The binder covers a patch where a helix, carrying an exposed tryptophan and valine, lies beside a short strand and loop, with charged residues around the rim. The target is a pyridoxamine 5'-phosphate oxidase family protein from Pseudomonas, and the binder is a nanobody. Every structure and binding verdict here comes from prediction, not measurement.

Target sequence: MIEITADMEVIIKQAILSSVVTFNENGTPNVSLKASLTVVSGGLYFIDIASPQTILNLRLNPAVEINVIDITQRRGYRFKGRALILLSNEDEFLVIANWVRAANGPEHPVHHVIKIEATSITPLLSPARVYGQSSSKSK

Starting nanobody: QVQLVESGGGLVQAGGSLRLSCAASGFTSNSKNMAWYRQAPGKEREWVAAIQWSDGDTKYADSVKGRFTISRDNAKNTVYLQMNSLKPEDTAVYYCYVFDRRGYWGQGTQVTVSA

The predicted pose of the binder on its target:
């Protein structure tokens, strides 16, 4: 199992938004923006409020990609994996729903909680950021 | 074998303070999420506060914000709930809860706030 590192948690908190990519039935991509990507107890989750296409897609094909970018640091992560739609009676659902409602308000809707089982995590680095760091090596 | 031991409950007058403790043992990682819930007679159990062990981030229910503080002692593997400005509606059995891959509940400690 791929581990969620402390750096990944920092980037997720600082990015504010993530892009969640799913497959439509006809094979075309679907992208939704989520502010709820979070790490709790080493697990990666987001909640769904009003993205019915994303949920429909995940029920048919759990393949998912999530990109998160910290614009200030010009870096981020690409998470590839499988989505699990949690049942409302599961302990994980309870924990994530309470965590998100505390951040957004007690009336914040939590229609679905989605756990991401990452199979691949790739750093996303701006070429300019990497090149800028490399310029110190010419000394 | 996870074990949760709550303490610090009791009887207190309105406006007073109490500090609850929950000592946790049997966990295999530092990624656990620890929380307090409470249940008043005839009501459903409600979430009160939580702390993420990995980074110390905390969350509170609106009904307790500004009055209650959750904290941790890493060396003792213990979570605390400092309850200030207590009100009669805070009367409940307070439960420690730990999520570490699955959920675990303590036995509860009674808090009674008299007018």
């Amino acid at each position: 199992m791929i581990e969620i590192t402390a750096d990944m948690e920092v980037i997720i908190k600082q990015a504010i938004l993530s892009s969640v990519v799913t497959f439509n039935e006809n094979g075309t991509p679907n992208v939704s923006l989520k502010a709820s990507l979070t790490v709790v107890s080493g697990g990666l989750y987001f909640i769904d409020i009003a993205s019915p296409q994303t949920i429909l897609n995940l029920r048919l094909n759990p393949a998912v990609e999530i990109n998160v970018i910290d614009i200030t640091q010009r870096r981020g992560y690409r998470f590839k994996g499988r989505a699990l739609i949690l049942l409302s009676n599961e302990d994980e659902f309870l924990v994530i729903a309470n965590w998100v409602r505390a951040a957004n308000g007690p009336e914040h809707p939590v229609h679905h909680v989605i756990k991401i089982e990452a199979t691949s995590i790739t750093p996303l680095l701006s070429p300019a950021r990497v090149y800028g760091q490399s310029s110190s090596k010419s000394k | 074998q996870v074990q949760l031991v709550e303490s610090g409950g009791g009887l207190v007058q309105a406006g007073g303070s109490l500090r609850l403790s929950c000592a946790a043992s049997g966990f295999t990682s530092n990624s656990k999420n620890m929380a307090w819930y409470r249940q008043a007679p005839g009501k459903e159990r409600e979430w009160v506060a939580a702390i993420q062990w990995s980074d110390g981030d905390t969350k509170y229910a609106d009904s307790v914000k500004g009055r209650f503080t959750i904290s941790r002692d890493n060396a003792k593997n213990t979570v605390y709930l400092q309850m200030n400005s207590l009100k009669p509606e805070d009367t409940a059995v307070y439960y420690c809860y730990v999520f570490d891959r699955r959920g675990y509940w303590g036995q509860g400690t009674q808090v009674t706030v008299s007018a």

Numbering is sequential along each chain, with no antibody scheme. Each step makes replacements in the working design, the best nanobody so far, and is judged against it.

## Step 1: positions 31 and 99

The backbones of binder S31 and F99 hydrogen-bond to target S41, and F99 lies against target S41, D91, E92 and V95. Is binding up, down or flat after S to R at position 31 and F to W at position 99?

Far up, by prediction, and both replacements are kept. The backbone bonds persist, R31 adds a salt bridge to target E3, and binder W99 covers target D91, E92 and V95. The charge pair, the broader ring or both may be responsible.

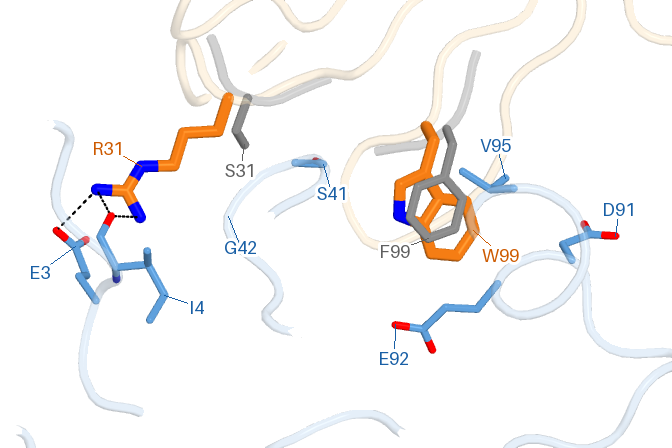
S to R at position 31 and F to W at position 99, with old side chains gray, new ones orange, and target residues including E3, S41 and V95 blue. The close-ups each come from a single predicted structure, whose polar contacts are dashed; the discussion ignores those that don't recur across predictions.

## Step 2: positions 31 and 55

Binder R31 pairs with target E3, while binder D55 pairs with target K13 near the like-charged E9. Are R to Q at position 31 and D to Y at position 55 predicted to strengthen or weaken binding?

They are predicted to weaken it greatly, and are dropped. No reliable binding geometry emerges, possibly because neutral side chains cannot keep the salt bridges.

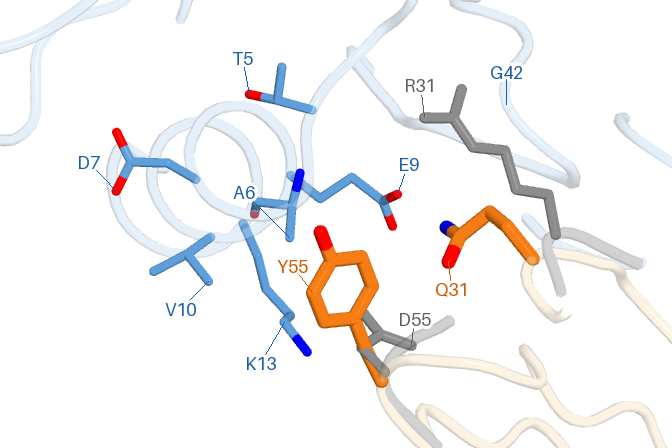
R to Q at position 31 and D to Y at position 55, overlaid on the earlier pose, with target E9 and K13.

## Step 3: positions 59 and 103

Binder K59 rests on target W99 and A102; binder G103 has no lasting contact. How would you rate K to R at position 59 with G to P at position 103: helps, hurts or neutral?

The pair hurts predicted binding badly and is set aside. The nanobody cannot be placed with confidence, so contacts offer no explanation.

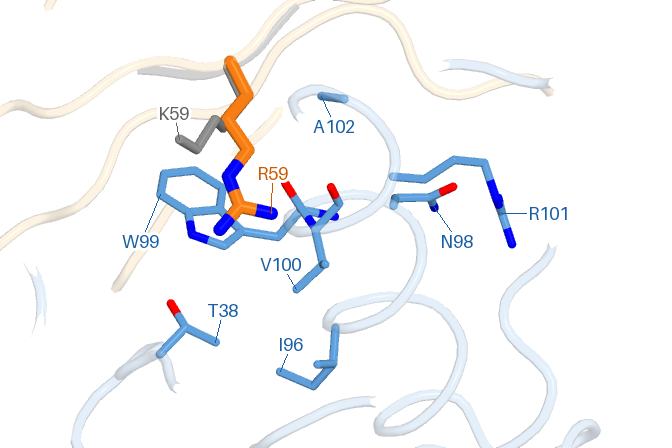
K to R at position 59, overlaid on the earlier pose, with target W99 and A102.

## Step 4: positions 33 and 103

Binder N33 touches target V40 and W99, and binder G103 still lacks a steady partner. Can you tell whether binding gets worse or better with N to Y at position 33 and G to P at position 103?

Better, the prediction says, and both join the working design. Y33 spans target V40, V95 and W99, and P103 meets target D91, although binder S54 loses a hydrogen bond to target E9. The aromatic ring plausibly fills the hydrophobic space between strand and helix, while proline may steady CDR3.

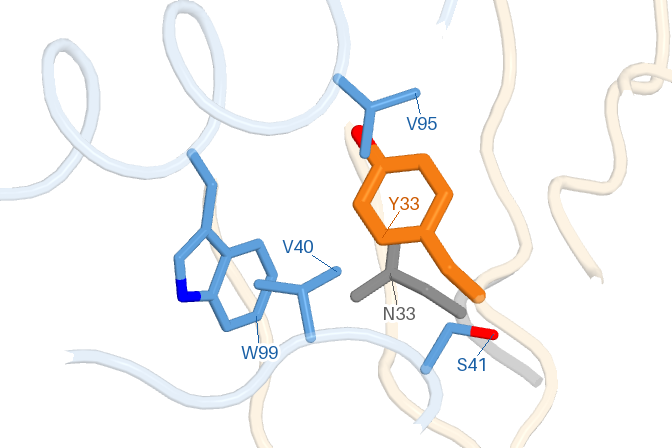
N to Y at position 33, with target V40, V95 and W99.

## Step 5: positions 55 and 59

In CDR2, D55 sits by target E9 and K13, and K59 lies on target W99 and A102. True or false: D to S at position 55 with K to R at position 59 makes a weaker binder?

False: predicted binding strengthens, and both carry forward. S55 gives up the K13 salt bridge and only grazes E9. Binder R59 hydrogen-bonds to the backbone of target W99 and extends its packing to A103. Less repulsion or arginine's longer reach could explain the gain. The same arginine appears in step 3, so context seems to matter.

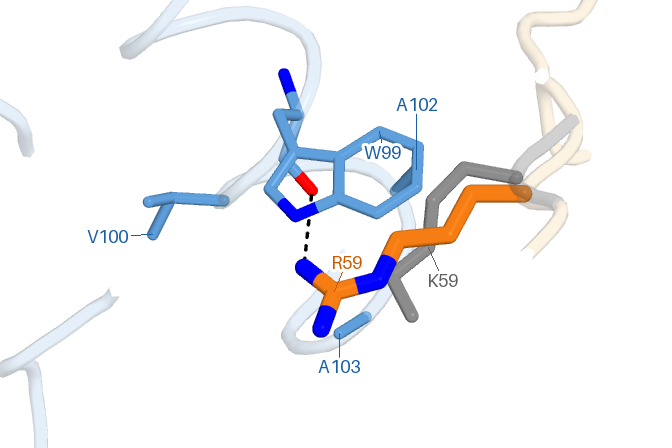
K to R at position 59, with target W99, A102 and A103.

## Step 6: positions 50 and 100

Binder A50 sits against target W99, and binder D100 brushes target S41. Do A to W at position 50 and D to T at position 100 make this a weaker binder?

Yes, much weaker in the prediction, so the working design stands. No dependable pose is found; tryptophan may be too bulky where alanine already reaches the target.

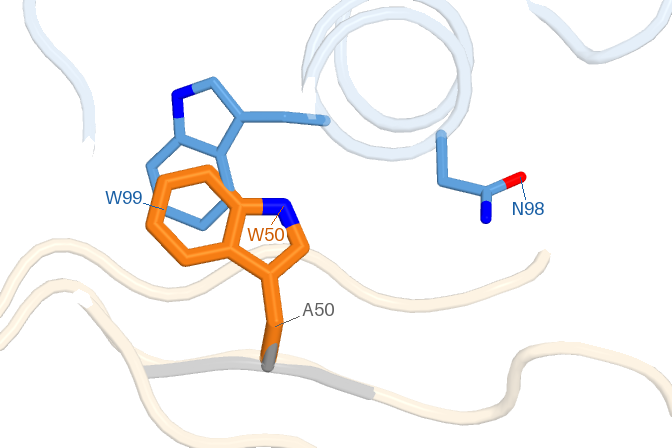
A to W at position 50, overlaid on the earlier pose, with target N98 and W99.

## Step 7: positions 99 and 100

Binder W99 covers target D91, E92 and V95 and bonds through its backbone to target S41, which binder D100 skims. Is binding up, down or flat after W to K at position 99 and D to Q at position 100?

Sharply down, as modelled, and neither is kept. K99 touches only target E92, Q100 has no stable partner, and binder Y37 loses its hydrogen bond to target N98. Gains elsewhere, including a bond from binder Y97 to target D91, apparently cannot make up for these losses.

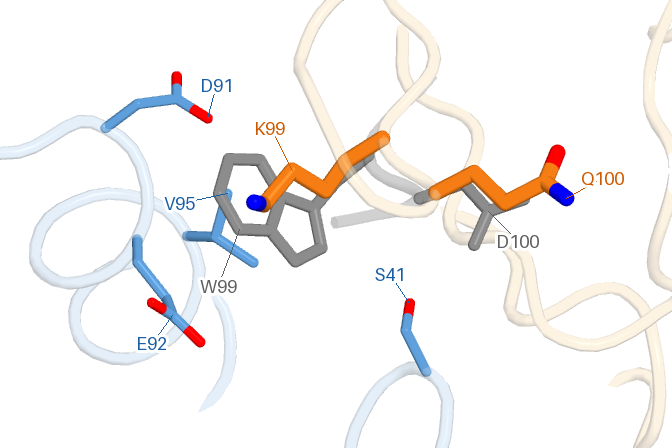
W to K at position 99 and D to Q at position 100, with target S41, D91, E92 and V95.

## Step 8: positions 52 and 59

Binder Q52 hydrogen-bonds to the target backbone at V39 and S41, as binder R59 does at W99. Are Q to W at position 52 and R to L at position 59 predicted to strengthen or weaken binding?

Predicted binding weakens severely, and both are discarded. The placement is uncertain, but neither hydrophobic side chain is likely to reproduce those bonds.

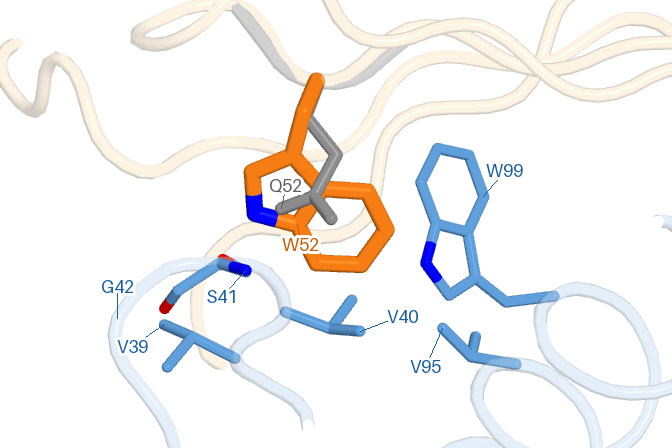
Q to W at position 52, overlaid on the earlier pose, with target V39, V40 and S41.

## Step 9: positions 57 and 59

Binder D57 forms a salt bridge with target K13 and, like binder R59, leans on target W99. Does D to R at position 57 with R to F at position 59 rate as helpful, harmful or neutral?

Very harmful to computed binding, so nothing changes. No trustworthy complex results. Arginine at 57 may repel K13, and a phenyl ring cannot hydrogen-bond to the helix backbone.

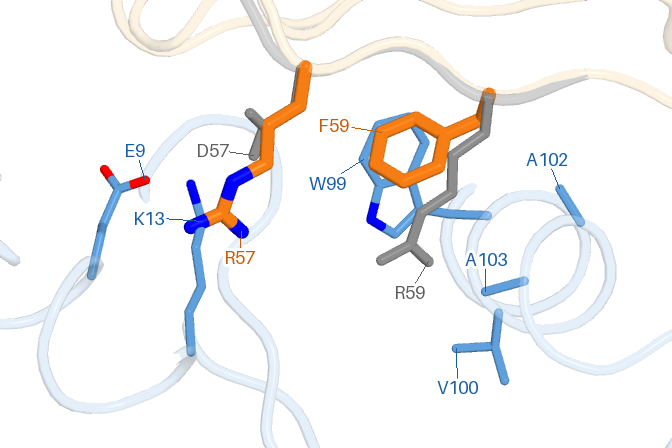
D to R at position 57 and R to F at position 59, overlaid on the earlier pose, with target K13 and W99.

## Step 10: positions 31 and 33

In CDR1, R31 pairs with target E3, and Y33 covers target V40, V95 and W99. Can you say whether binding gets worse or better with R to S at position 31 and Y to I at position 33?

Far worse is the prediction, and neither stays. The pose is unresolved, though serine lacks the charge for E3 and isoleucine probably covers less surface than the ring.

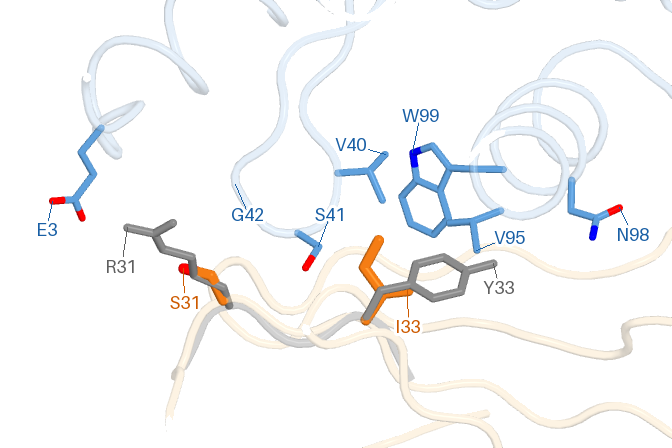
R to S at position 31 and Y to I at position 33, overlaid on the earlier pose, with target E3, V40 and V95.

## Step 11: positions 31 and 59

Binder R31 engages target E3 and S41; binder R59 engages target W99, A102 and A103. True or false: R to S at position 31 with R to K at position 59 weakens binding?

True: predicted binding is weaker, and the arginines remain. S31 retains only its backbone bond to S41. K59 still touches target W99 and A102 but loses A103 and the hydrogen bond, suggesting that charge alone does not reproduce arginine's contacts. Either loss could contribute.

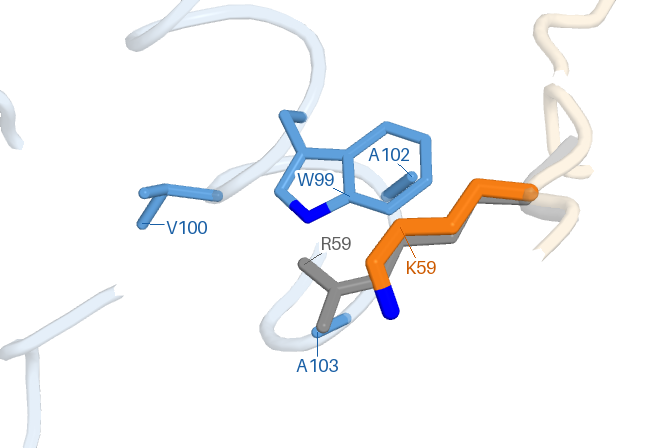
R to K at position 59, with target W99, A102 and A103.

## Step 12: positions 33 and 99

Binder Y33 touches target V40, V95 and W99, while binder W99 touches target D91, E92 and V95. Do Y to L at position 33 and W to F at position 99 make a weaker binder?

Yes, a far weaker one by computation, and both are rejected. Yet L33 keeps the same partners, and F99 trades packing against D91 for S41. These modest shifts hardly explain the drop; perhaps smaller side chains fill the space less snugly.

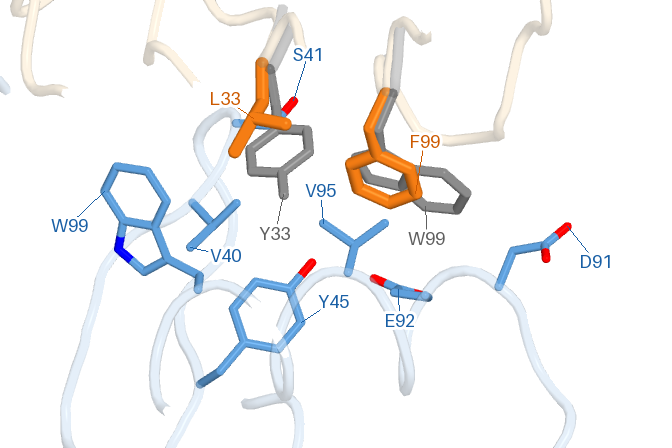
Y to L at position 33 and W to F at position 99, with target V40, D91, V95 and W99.

## Step 13: positions 57 and 59

Binder D57 pairs with target K13, and binder R59 bonds to the backbone of target W99. Is binding up, down or flat after D to N at position 57 and R to M at position 59?

Steeply down in the model, with no convincing pose, so the working design holds. Both replacements roughly preserve size while removing charge, which hints that shape alone is insufficient.

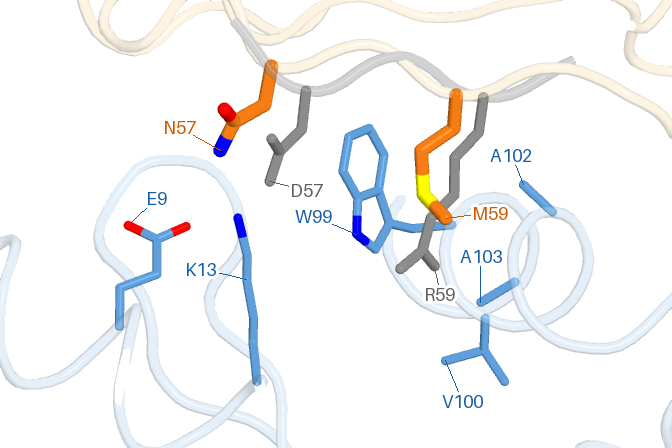
D to N at position 57 and R to M at position 59, with target K13, W99 and A102.

## Step 14: positions 59 and 103

Binder R59 lies along target W99, A102 and A103, and binder P103 meets target D91. Are R to L at position 59 and P to H at position 103 predicted to strengthen or weaken binding?

They are predicted to weaken it drastically and are left behind. The binding mode is unclear. Leucine cannot supply arginine's hydrogen bond, and histidine may loosen CDR3.

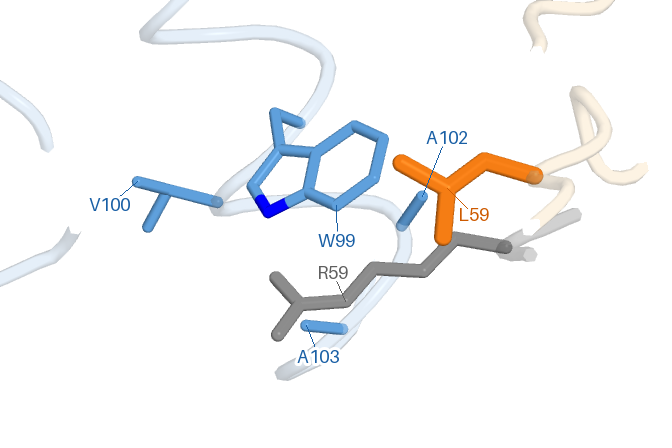
R to L at position 59, with target W99, A102 and A103.

## Step 15: positions 57 and 59

Binder D57 and R59 both contact target W99, with D57 also pairing with target K13. How would you rate D to E at position 57 with R to L at position 59: helps, hurts or neutral?

The pair hurts modelled binding greatly and is dropped. The nanobody docks differently: E57 forms a salt bridge with the target's own R59, which binder L59 also touches. Keeping the negative charge seems insufficient to hold the earlier arrangement alongside leucine.

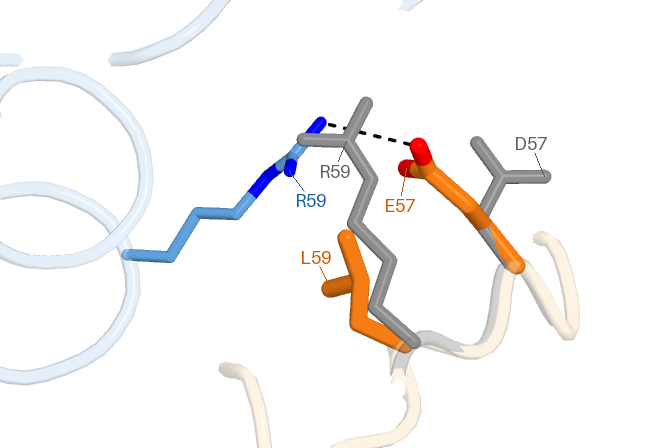
D to E at position 57 and R to L at position 59, with the old binder overlaid on the new pose beside target R59.

## Step 16: positions 50 and 103

Binder A50 touches target W99, and binder P103 touches target D91. Can you tell whether binding gets worse or better with A to P at position 50 and P to R at position 103?

Much worse, by prediction, so neither is adopted. P50 keeps its contact and R103 even gains a salt bridge to D91, while binder K65 loses its bond to the backbone of target A102. The contacts explain little; proline may distort the strand at 50, or be missed at 103.

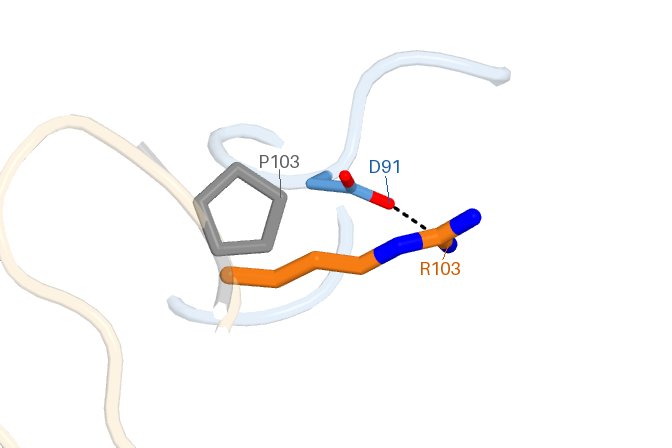
P to R at position 103, with target D91.

## Step 17: positions 52 and 59

Binder Q52 bonds to the backbone of target V39 and S41, and binder R59 to that of target W99. True or false: Q to R at position 52 with R to K at position 59 weakens binding?

True: expected binding is far weaker, and the working design is unchanged. No firm pose emerges. Lysine at 59 still allows a pose in step 11, so suspicion falls on R52, which may be too long for glutamine's place.

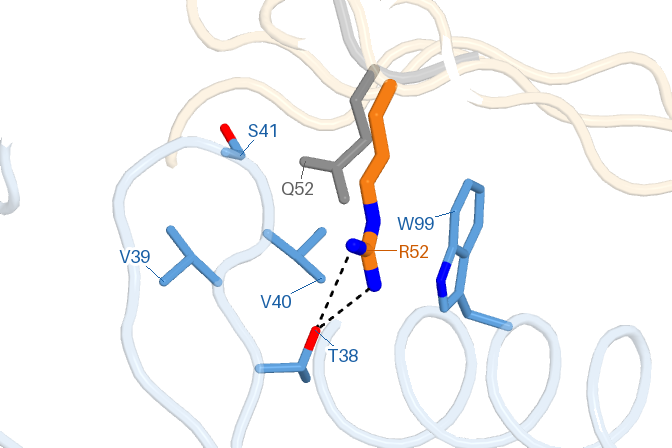
Q to R at position 52, with target V39, V40, S41 and W99.

## What this target wants

The overall best is the design from step 5, predicted to bind far better than the start. It carries the new residues R31, Y33, S55, R59, W99 and P103.

Final nanobody: QVQLVESGGGLVQAGGSLRLSCAASGFTSNRKYMAWYRQAPGKEREWVAAIQWSSGDTRYADSVKGRFTISRDNAKNTVYLQMNSLKPEDTAVYYCYVWDRRPYWGQGTQVTVSA

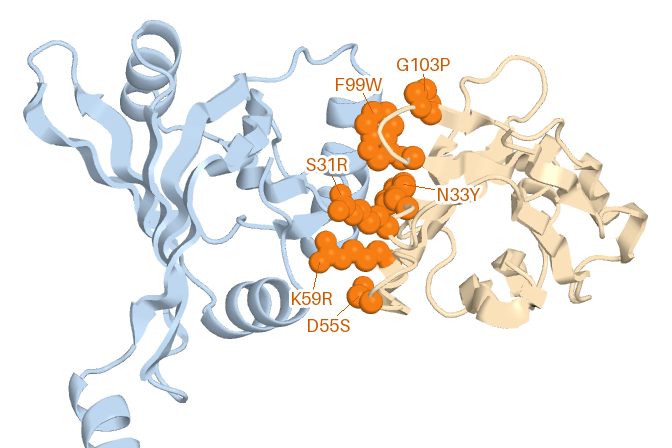
The final complex, with the target pale blue, the binder pale orange and side chains that differ from the start as orange spheres.

Because replacements come in pairs, each position's preference is an inference. At the centre, the predictions favor large aromatics: binder Y33 over target V40, V95 and W99, and binder W99 over target D91, E92 and V95. Small A50 fits against the target's tryptophan, P103 suits the edge by D91, and binder Y37, W47, K65 and Y97 add contacts along the helix.

Around that core, the predictions favor well-matched polar groups. Binder Q52 and R59 hydrogen-bond to the target backbone, positive R31 faces target E3, negative D57 faces target K13, and small, neutral S55 sits beside target E9.

They disfavor smaller side chains at binder positions 33 and 99, bulk at 50 or 52, proline at 50, hydrophobic residues at 59, and loss of the matching charge at 31 or 57.